# Replacements in a nanobody directed at a winged helix protein

The target was the winged helix DNA-binding protein from a Chloroflexota bacterium.

Target sequence: MPPTAFWNWVMIRHIQNAMWKVTDRVAGQWGLSASQYITLFMICSARQPVKQADLVPWLFQEQNTVSGLVTRMEDKGLIRRERSRADRRQVIIQPTEIGRELAQQAYESIRDISVDFLSSISSEEHAQLKEILSKLRAKALRYLDIAPEAIDALVWKDRE

Starting nanobody, numbered sequentially along the chain: QVQLQESGGGLVQPGGSLRLSCAASGDNFEDYVLGWYRQAPGHQRELVAVKFTTGSAVYTESVKGRFTISRDNARKMVYLQMNSLKPEDTAVYYCNALRIVYAGGGSRELTYWGQGTQVTVSS

Computed backbone of the complex, before any changes:
Amino acid sequence: MPPTAFWNWVMIRHIQNAMWKVTDRVAGQWGLSASQYITLFMICSARQPVKQADLVPWLFQEQNTVSGLVTRMEDKGLIRRERSRADRRQVIIQPTEIGRELAQQAYESIRDISVDFLSSISSEEHAQLKEILSKLRAKALRYLDIAPEAIDALVWKDRE
Amino acid sequence: QVQLQESGGGLVQPGGSLRLSCAASGDNFEDYVLGWYRQAPGHQRELVAVKFTTGSAVYTESVKGRFTISRDNARKMVYLQMNSLKPEDTAVYYCNALRIVYAGGGSRELTYWGQGTQVTVSS
């Protein structure tokens, strides 16, 4: 493995850890953990109902972890759960009115920091990075047997 | 640790007003996001109002313009002024305090609840 390849591997982990911590601190001003913010943001941004099971691949978490997260968010009044009319074994997640408003306010704060962070590299560098990261993500998803459609349809199309 | 004690509930006629109070004990009251929730019989508990550490507040749509949440950090109090009360406001109202703390590579939620105070709006 080239020395640069190992460096890039380490840097991906460092950047994720650092920016996760930043996200936690900003979202905490609104009473949200980073996990709660990202989940609430996705639920509010989805064009179709979010099933609780959909969060498992999206968050890269186990089913019991997702269930605990959703329960805490429901207890806080940010979301509500209901059974799917199409399949009553499936749980549908909807944001509350306060949940939507809170998601919008937290998003504006996190967007400002994200825009500043991402301004560190040029448009050309962003295009190259998108291609590189797409290859790595595809391989990582294959290790986990996650179809990209399980993730991409929920999050990326409405926020590009 | 935070302990919360609500007061000010009661029976009131439609169109009337009540002011709920929540006394807090414990450290770092000013760092908590403060909220009022309510639960009617046979219904899930719902978030009514939240007062953030920034001083801003958000409300569920059904109470906007009628309810006001406020906080007094010096006295460790949070209030809910409820005006133009309607029968659908009948519920047990709970005070909540929440703080996100950071440890290691993650965060942990501290949350505390009062015992609840009954509000009944009936003619």

All structures and binding outcomes here were predicted by computation, and none came from an assay.

## 1. Positions 56, 107 and 109

The binder received glutamate in place of Ser56, glycine in place of Ser107 and lysine in place of Glu109. Ser56 had grazed target Trp30, and Ser107 had hydrogen-bonded to target Asp24. Glu109 had formed a hydrogen bond with target Gln36 and a salt bridge with target Lys76.

The predicted effect on binding was strongly detrimental, so the starting design remained the incumbent. No reliable binding mode emerged. Repulsion between the new lysine and target Lys76 was a plausible cause, though no replacement was tested alone.

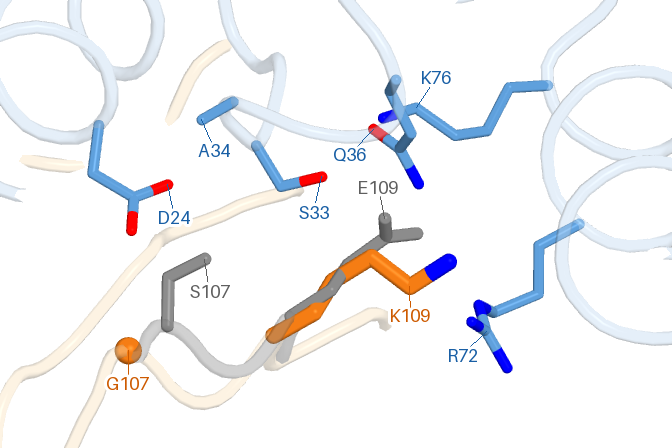
Lys109 and Gly107 overlaid on the earlier pose near target Asp24, Gln36 and Lys76, with old side chains gray, new ones orange and target residues blue. Dashes in these pictures mark polar contacts in a single prediction; the description keeps to bonds found in a majority of the models.

## 2. Position 100

This variant had tryptophan in place of Ile100, which had rested against target Gly28, Gly31 and Leu32. The replacement seemed to hurt predicted binding badly. The nanobody could not be placed with confidence, perhaps because the indole was too large to lie so near the target's backbone.

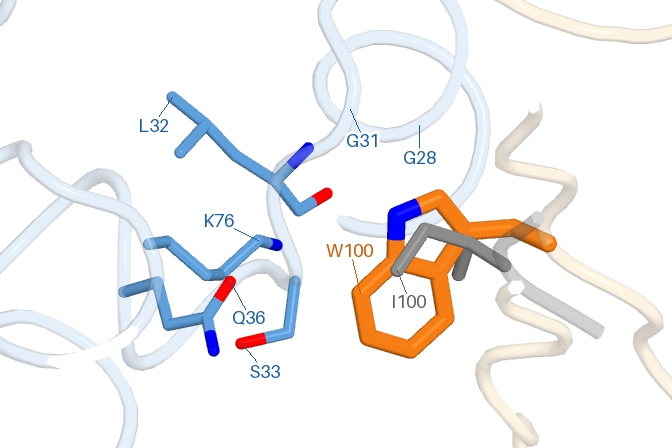
Tryptophan in place of Ile100, near target Gly28, Gly31 and Leu32.

## 3. Position 53

Isoleucine went in place of Thr53, which had only brushed target Gln29. Introduced into the incumbent, it produced no net change in modelled binding and was not kept. Its contact was equally faint, suggesting that this side chain contributed little.

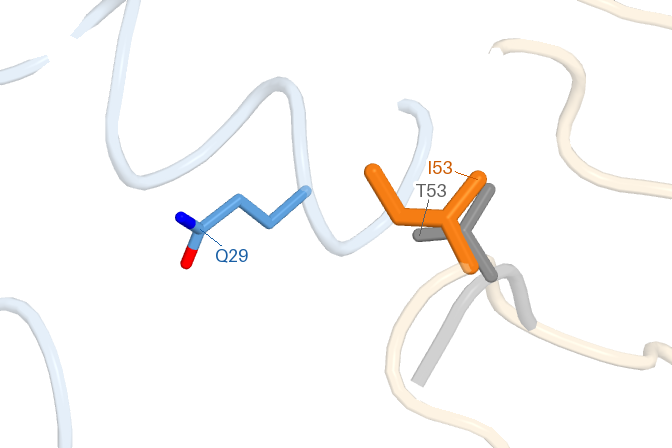
Isoleucine in place of Thr53, beside target Gln29.

## 4. Positions 52, 98 and 102

The variant combined leucine in place of Phe52, arginine in place of Leu98 and phenylalanine in place of Tyr102. Phe52 had touched target Trp30 and Leu102, and Leu98 target Gly31 and Lys76. Tyr102 had lain against target Asp24 and Arg25, hydrogen-bonding to the Asp24 backbone.

Predicted binding afterwards was sharply reduced, with no dependable pose. Arginine may have been repelled by target Lys76, but its effect could not be separated from the smaller residue at 52 or the lost tyrosine hydroxyl.

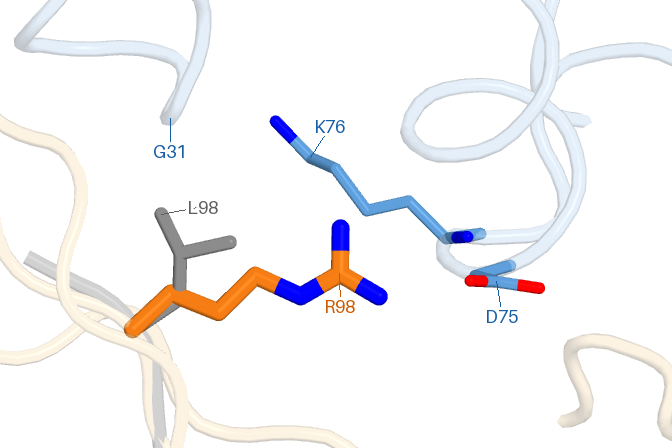
Arginine in place of Leu98, overlaid on the earlier pose near target Gly31, Asp75 and Lys76.

## 5. Position 98

Tyrosine went in place of Leu98, the neighbor of target Gly31 and Lys76. Once it was introduced, the nanobody became a weaker predicted binder. Its placement was uncertain, and the ring may have been too bulky for this spot.

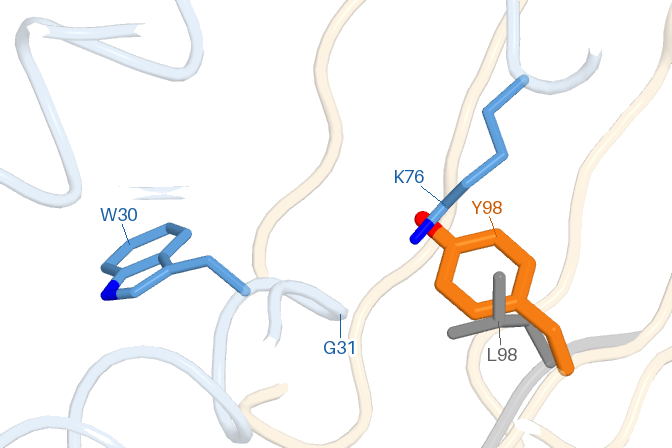
Tyrosine in place of Leu98, near target Trp30, Gly31 and Lys76.

## 6. Position 58

The binder received asparagine in place of Val58, which had leaned on target Ile98. The computed effect on binding was detrimental. No trustworthy pose resulted, possibly because a polar amide was a poor partner for that hydrophobic side chain.

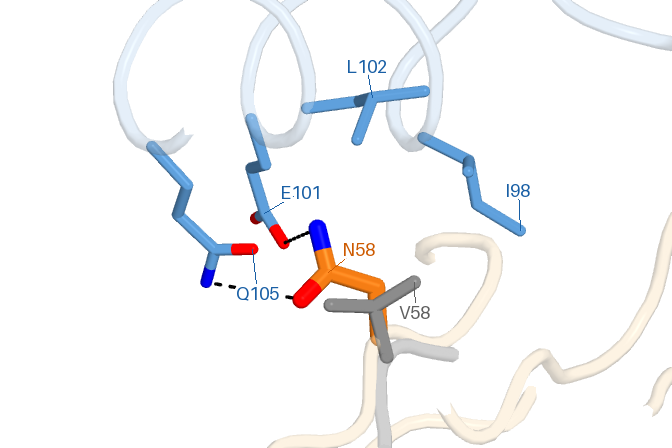
Asparagine in place of Val58, near target Ile98, Glu101 and Leu102.

## 7. Position 98

This variant had asparagine in place of Leu98, which had pressed against target Gly31 and Lys76. It seemed to help predicted binding greatly, and the variant became the incumbent.

Asn98 only skimmed target Gly31, Arg72 and Lys76, so closer contact did not explain the gain. Together with the tyrosine and arginine variants, the result suggested that a small, neutral, polar residue sat most comfortably beside these basic side chains.

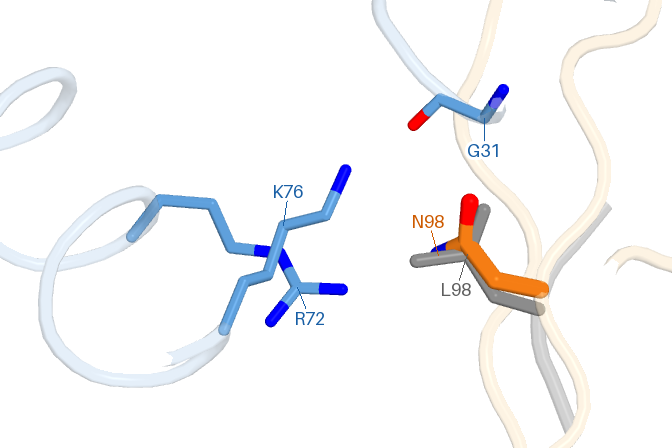
Asparagine in place of Leu98, near target Gly31, Arg72 and Lys76.

## 8. Position 52

Methionine went in place of Phe52, which had contacted target Trp30 and Leu102. In the incumbent, it produced a gain in predicted binding and was carried forward. Met52 kept the same partners, and its flexible chain may have fitted them more easily than a rigid ring.

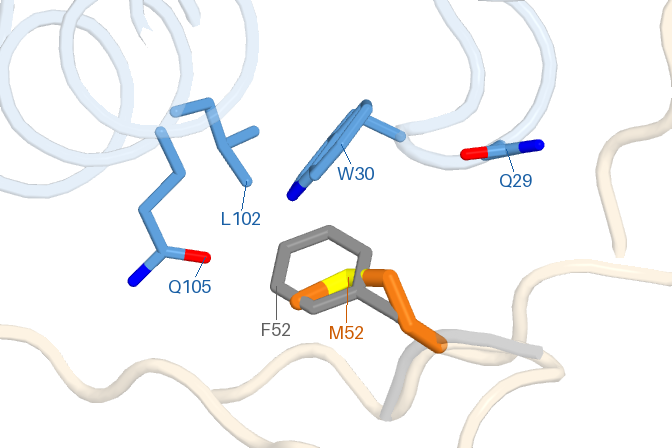
Methionine in place of Phe52, near target Trp30 and Leu102.

## 9. Positions 52, 100 and 107

The replacements were asparagine in place of Met52, glutamine in place of Ile100 and methionine in place of Ser107. Met52 had touched target Trp30 and Leu102, and Ile100 target Gly28, Gly31, Leu32 and Ser33. Ser107 had hydrogen-bonded to target Asp24.

Binding afterwards was predicted to improve, making this variant the incumbent. Gln100 lay along target Gly31, Leu32 and Ser33, adding hydrogen bonds to the Gly31 backbone and target Gln36. Met107 rested on target Asp24 without the hydrogen bond. Asn52 retained only target Trp30, which binder Val33 and Val50 now also reached. Val50 gained target Leu102 as well, while binder Thr60 lost target Ile98. The new hydrogen bonds or closer seating could have helped, but no single replacement could be credited.

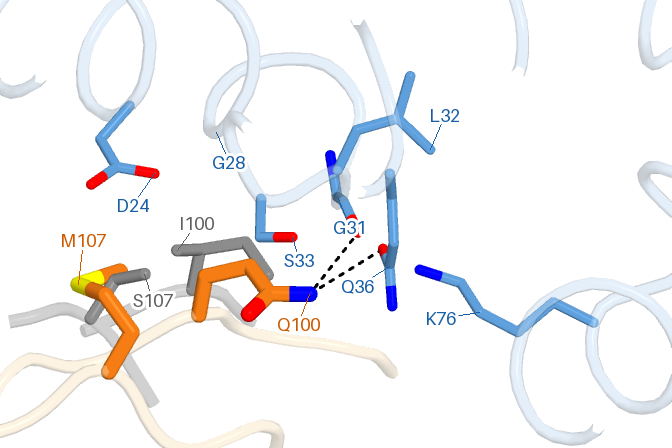
Glutamine in place of Ile100 and methionine in place of Ser107, near target Asp24, Gly31 and Gln36.

## 10. Position 53

Valine went in place of Thr53, whose backbone by now hydrogen-bonded to that of target Gln29. The nanobody became neither tighter nor weaker in predicted binding, and the incumbent stood. Val53 added contact with Gln29 and preserved the bond, which needed no side-chain hydroxyl.

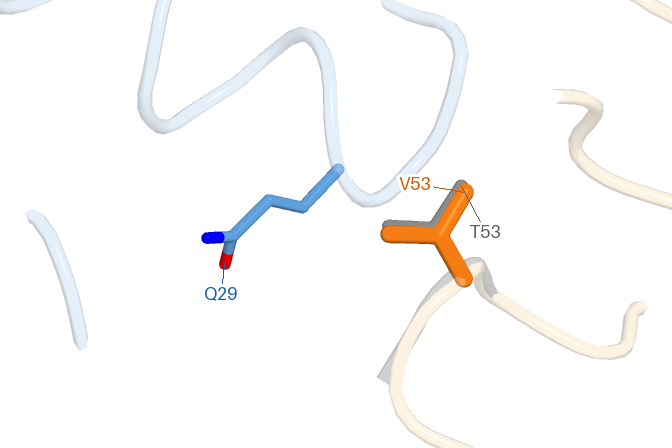
Valine in place of Thr53, beside target Gln29.

## 11. Position 56

The binder received alanine in place of Ser56, which had sat against target Trp30. The modelled effect on binding was neutral, and serine stayed. Alanine made the same contact, so the hydroxyl appeared dispensable.

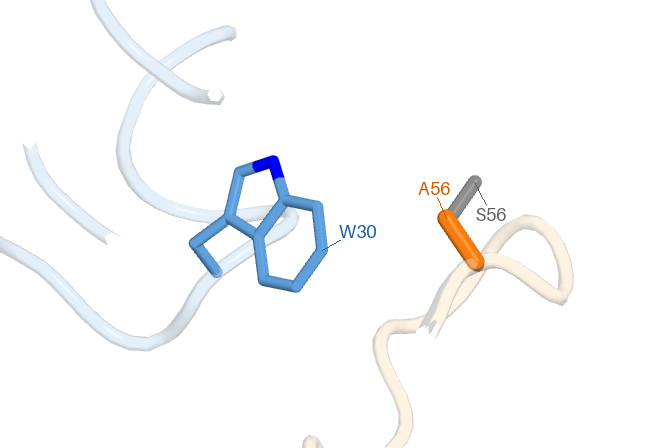
Alanine in place of Ser56, beside target Trp30.

## 12. Positions 53, 56 and 59

This variant had isoleucine in place of Thr53, alanine in place of Ser56 and phenylalanine in place of Tyr59. The old residues had, respectively, bonded to the backbone of target Gln29, touched target Trp30, and grazed target Ile98 and Glu101.

The combination seemed not to matter for predicted binding and was dropped. Ile53 kept the backbone bond and leaned on Gln29, Ala56 still met Trp30, and Phe59 brushed only Ile98. Apparently nothing essential had changed.

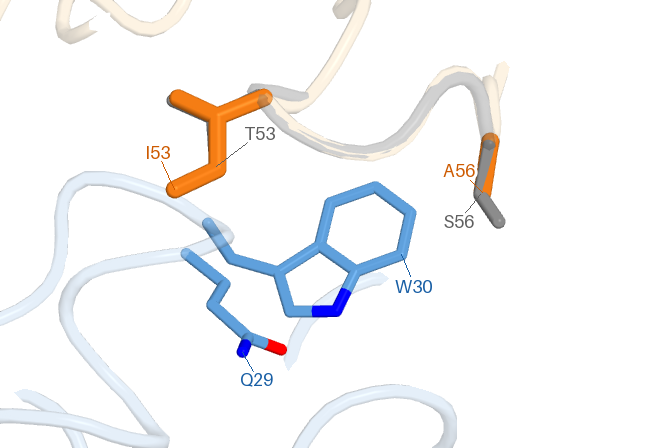
Isoleucine in place of Thr53 and alanine in place of Ser56, near target Gln29 and Trp30.

## 13. Positions 52, 54 and 59

The replacements were aspartate in place of Asn52, proline in place of Thr54 and arginine in place of Tyr59. Asn52 had contacted target Trp30, while Thr54 had skimmed target Gln29, and Tyr59 target Ile98 and Glu101.

Introduced into the incumbent, they produced a large loss in predicted binding. No credible pose remained. A charge beside Trp30 or a loop constrained by proline might have been responsible, and arginine could not be excluded.

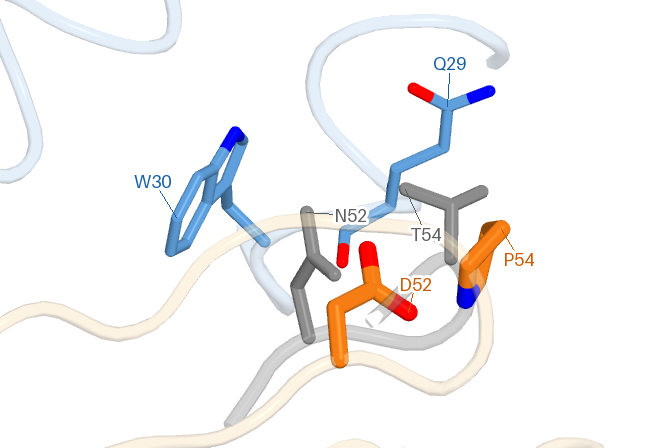
Aspartate in place of Asn52 and proline in place of Thr54, overlaid on the earlier pose near target Gln29 and Trp30.

## 14. Positions 52, 58 and 100

The variant combined arginine in place of Asn52, leucine in place of Val58 and aspartate in place of Gln100. Asn52 had touched target Trp30, and Val58 target Trp30, Ile98, Glu101 and Leu102. Gln100 had hydrogen-bonded to target Gly31 and Gln36.

Computed binding afterwards was greatly reduced, and the pose was unresolved. The larger residues may have crowded Trp30, or aspartate may have been too short to preserve glutamine's bonds.

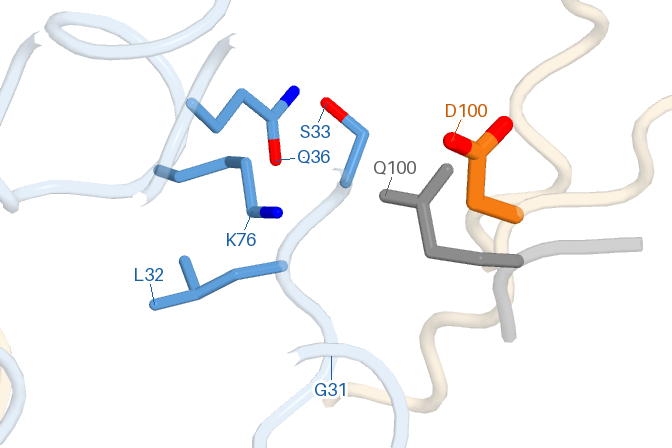
Aspartate in place of Gln100, overlaid on the earlier pose near target Gly31, Ser33 and Gln36.

## 15. Position 52

Aspartate alone went in place of Asn52, next to target Trp30. With it, the nanobody became a much weaker predicted binder. Asp52 still touched Trp30, but binder Val50 no longer did, and binder Thr53 lost its backbone bond to target Gln29. Since the size hardly changed, the cost of burying a charge was the likely reason.

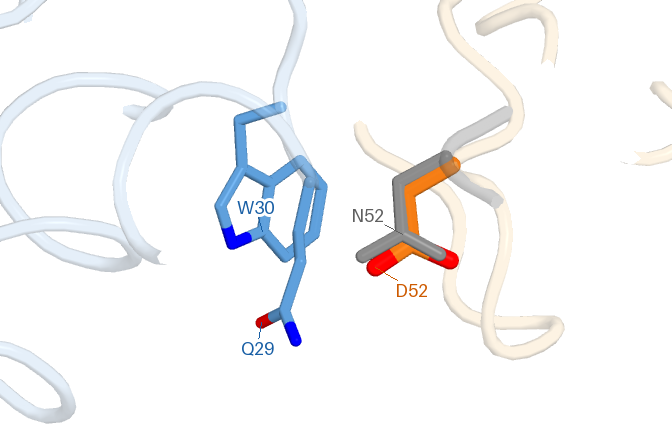
Aspartate in place of Asn52, near target Gln29 and Trp30.

## 16. Position 57

The binder received serine in place of Ala57, which had scarcely reached target Trp30. The predicted effect on binding was neutral, and alanine stayed. Ser57 remained just as peripheral, and a new contact between binder Thr54 and target Gln29 brought no evident benefit.

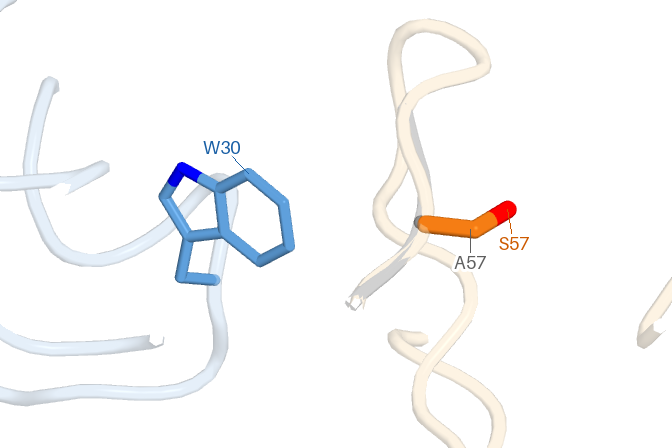
Serine in place of Ala57, beside target Trp30.

## 17. Position 52

The original phenylalanine returned in place of Asn52, which had rested on target Trp30. It seemed to hurt predicted binding severely and was not kept.

Phe52 reached target Trp30 and Leu102, and binder Thr60, Gln100 and Tyr102 gained target Ile98, Gly28 and Lys21, respectively. However, binder Val33 and Val50 lost Trp30, and Val50 also lost Leu102. The ring probably held these valines away from the hydrophobic patch.

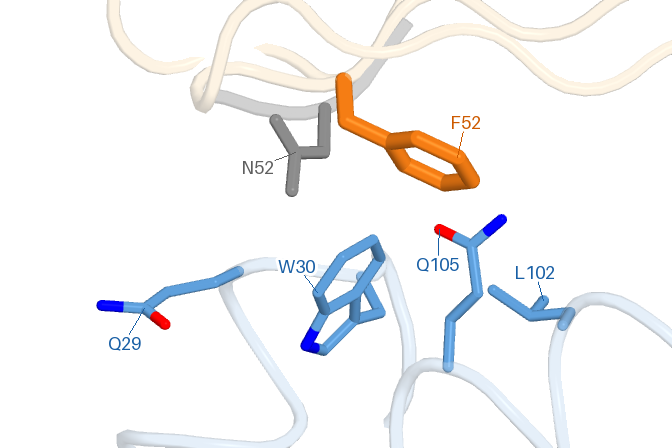
Phenylalanine in place of Asn52, near target Trp30 and Leu102.

## The final design and the target's preferences

The best design was variant 9, carrying Asn52, Asn98, Gln100 and Met107. Its predicted binding was far better than that of the start, and its interface was modelled with confidence.

Final sequence: QVQLQESGGGLVQPGGSLRLSCAASGDNFEDYVLGWYRQAPGHQRELVAVKNTTGSAVYTESVKGRFTISRDNARKMVYLQMNSLKPEDTAVYYCNANRQVYAGGGMRELTYWGQGTQVTVSS

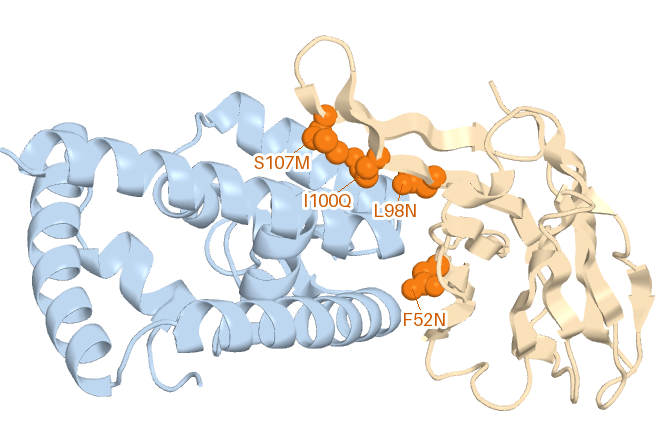
The final complex, with the target pale blue, the binder pale orange and side chains that differ from the start as orange spheres.

The predictions favored covering target Trp30, Ile98 and Leu102 with aliphatic side chains, supplied by binder Val33, Leu47, Val50 and Val58. Beside them, position 52 did best with compact, uncharged asparagine. Position 98 also preferred asparagine, near target Arg72 and Lys76. Glutamine at 100 had the reach to hydrogen-bond to target Gly31 and Gln36, although its benefit, like that of Met107, was never isolated.

The favored design also had salt bridges from binder Glu109 to target Lys76 and from binder Lys64 to target Glu101. Binder Tyr37, Arg45 and Thr53 hydrogen-bonded to the target's backbone, and binder Thr60 and Glu61 to target Glu97. Modest replacements at binder positions 53, 56, 57 and 59 made little difference.

The predictions argued against aromatic bulk at binder positions 52, 98 and 100, a negative charge at 52 and asparagine at 58. Less certainly, they also disfavored positive charges facing target Lys76.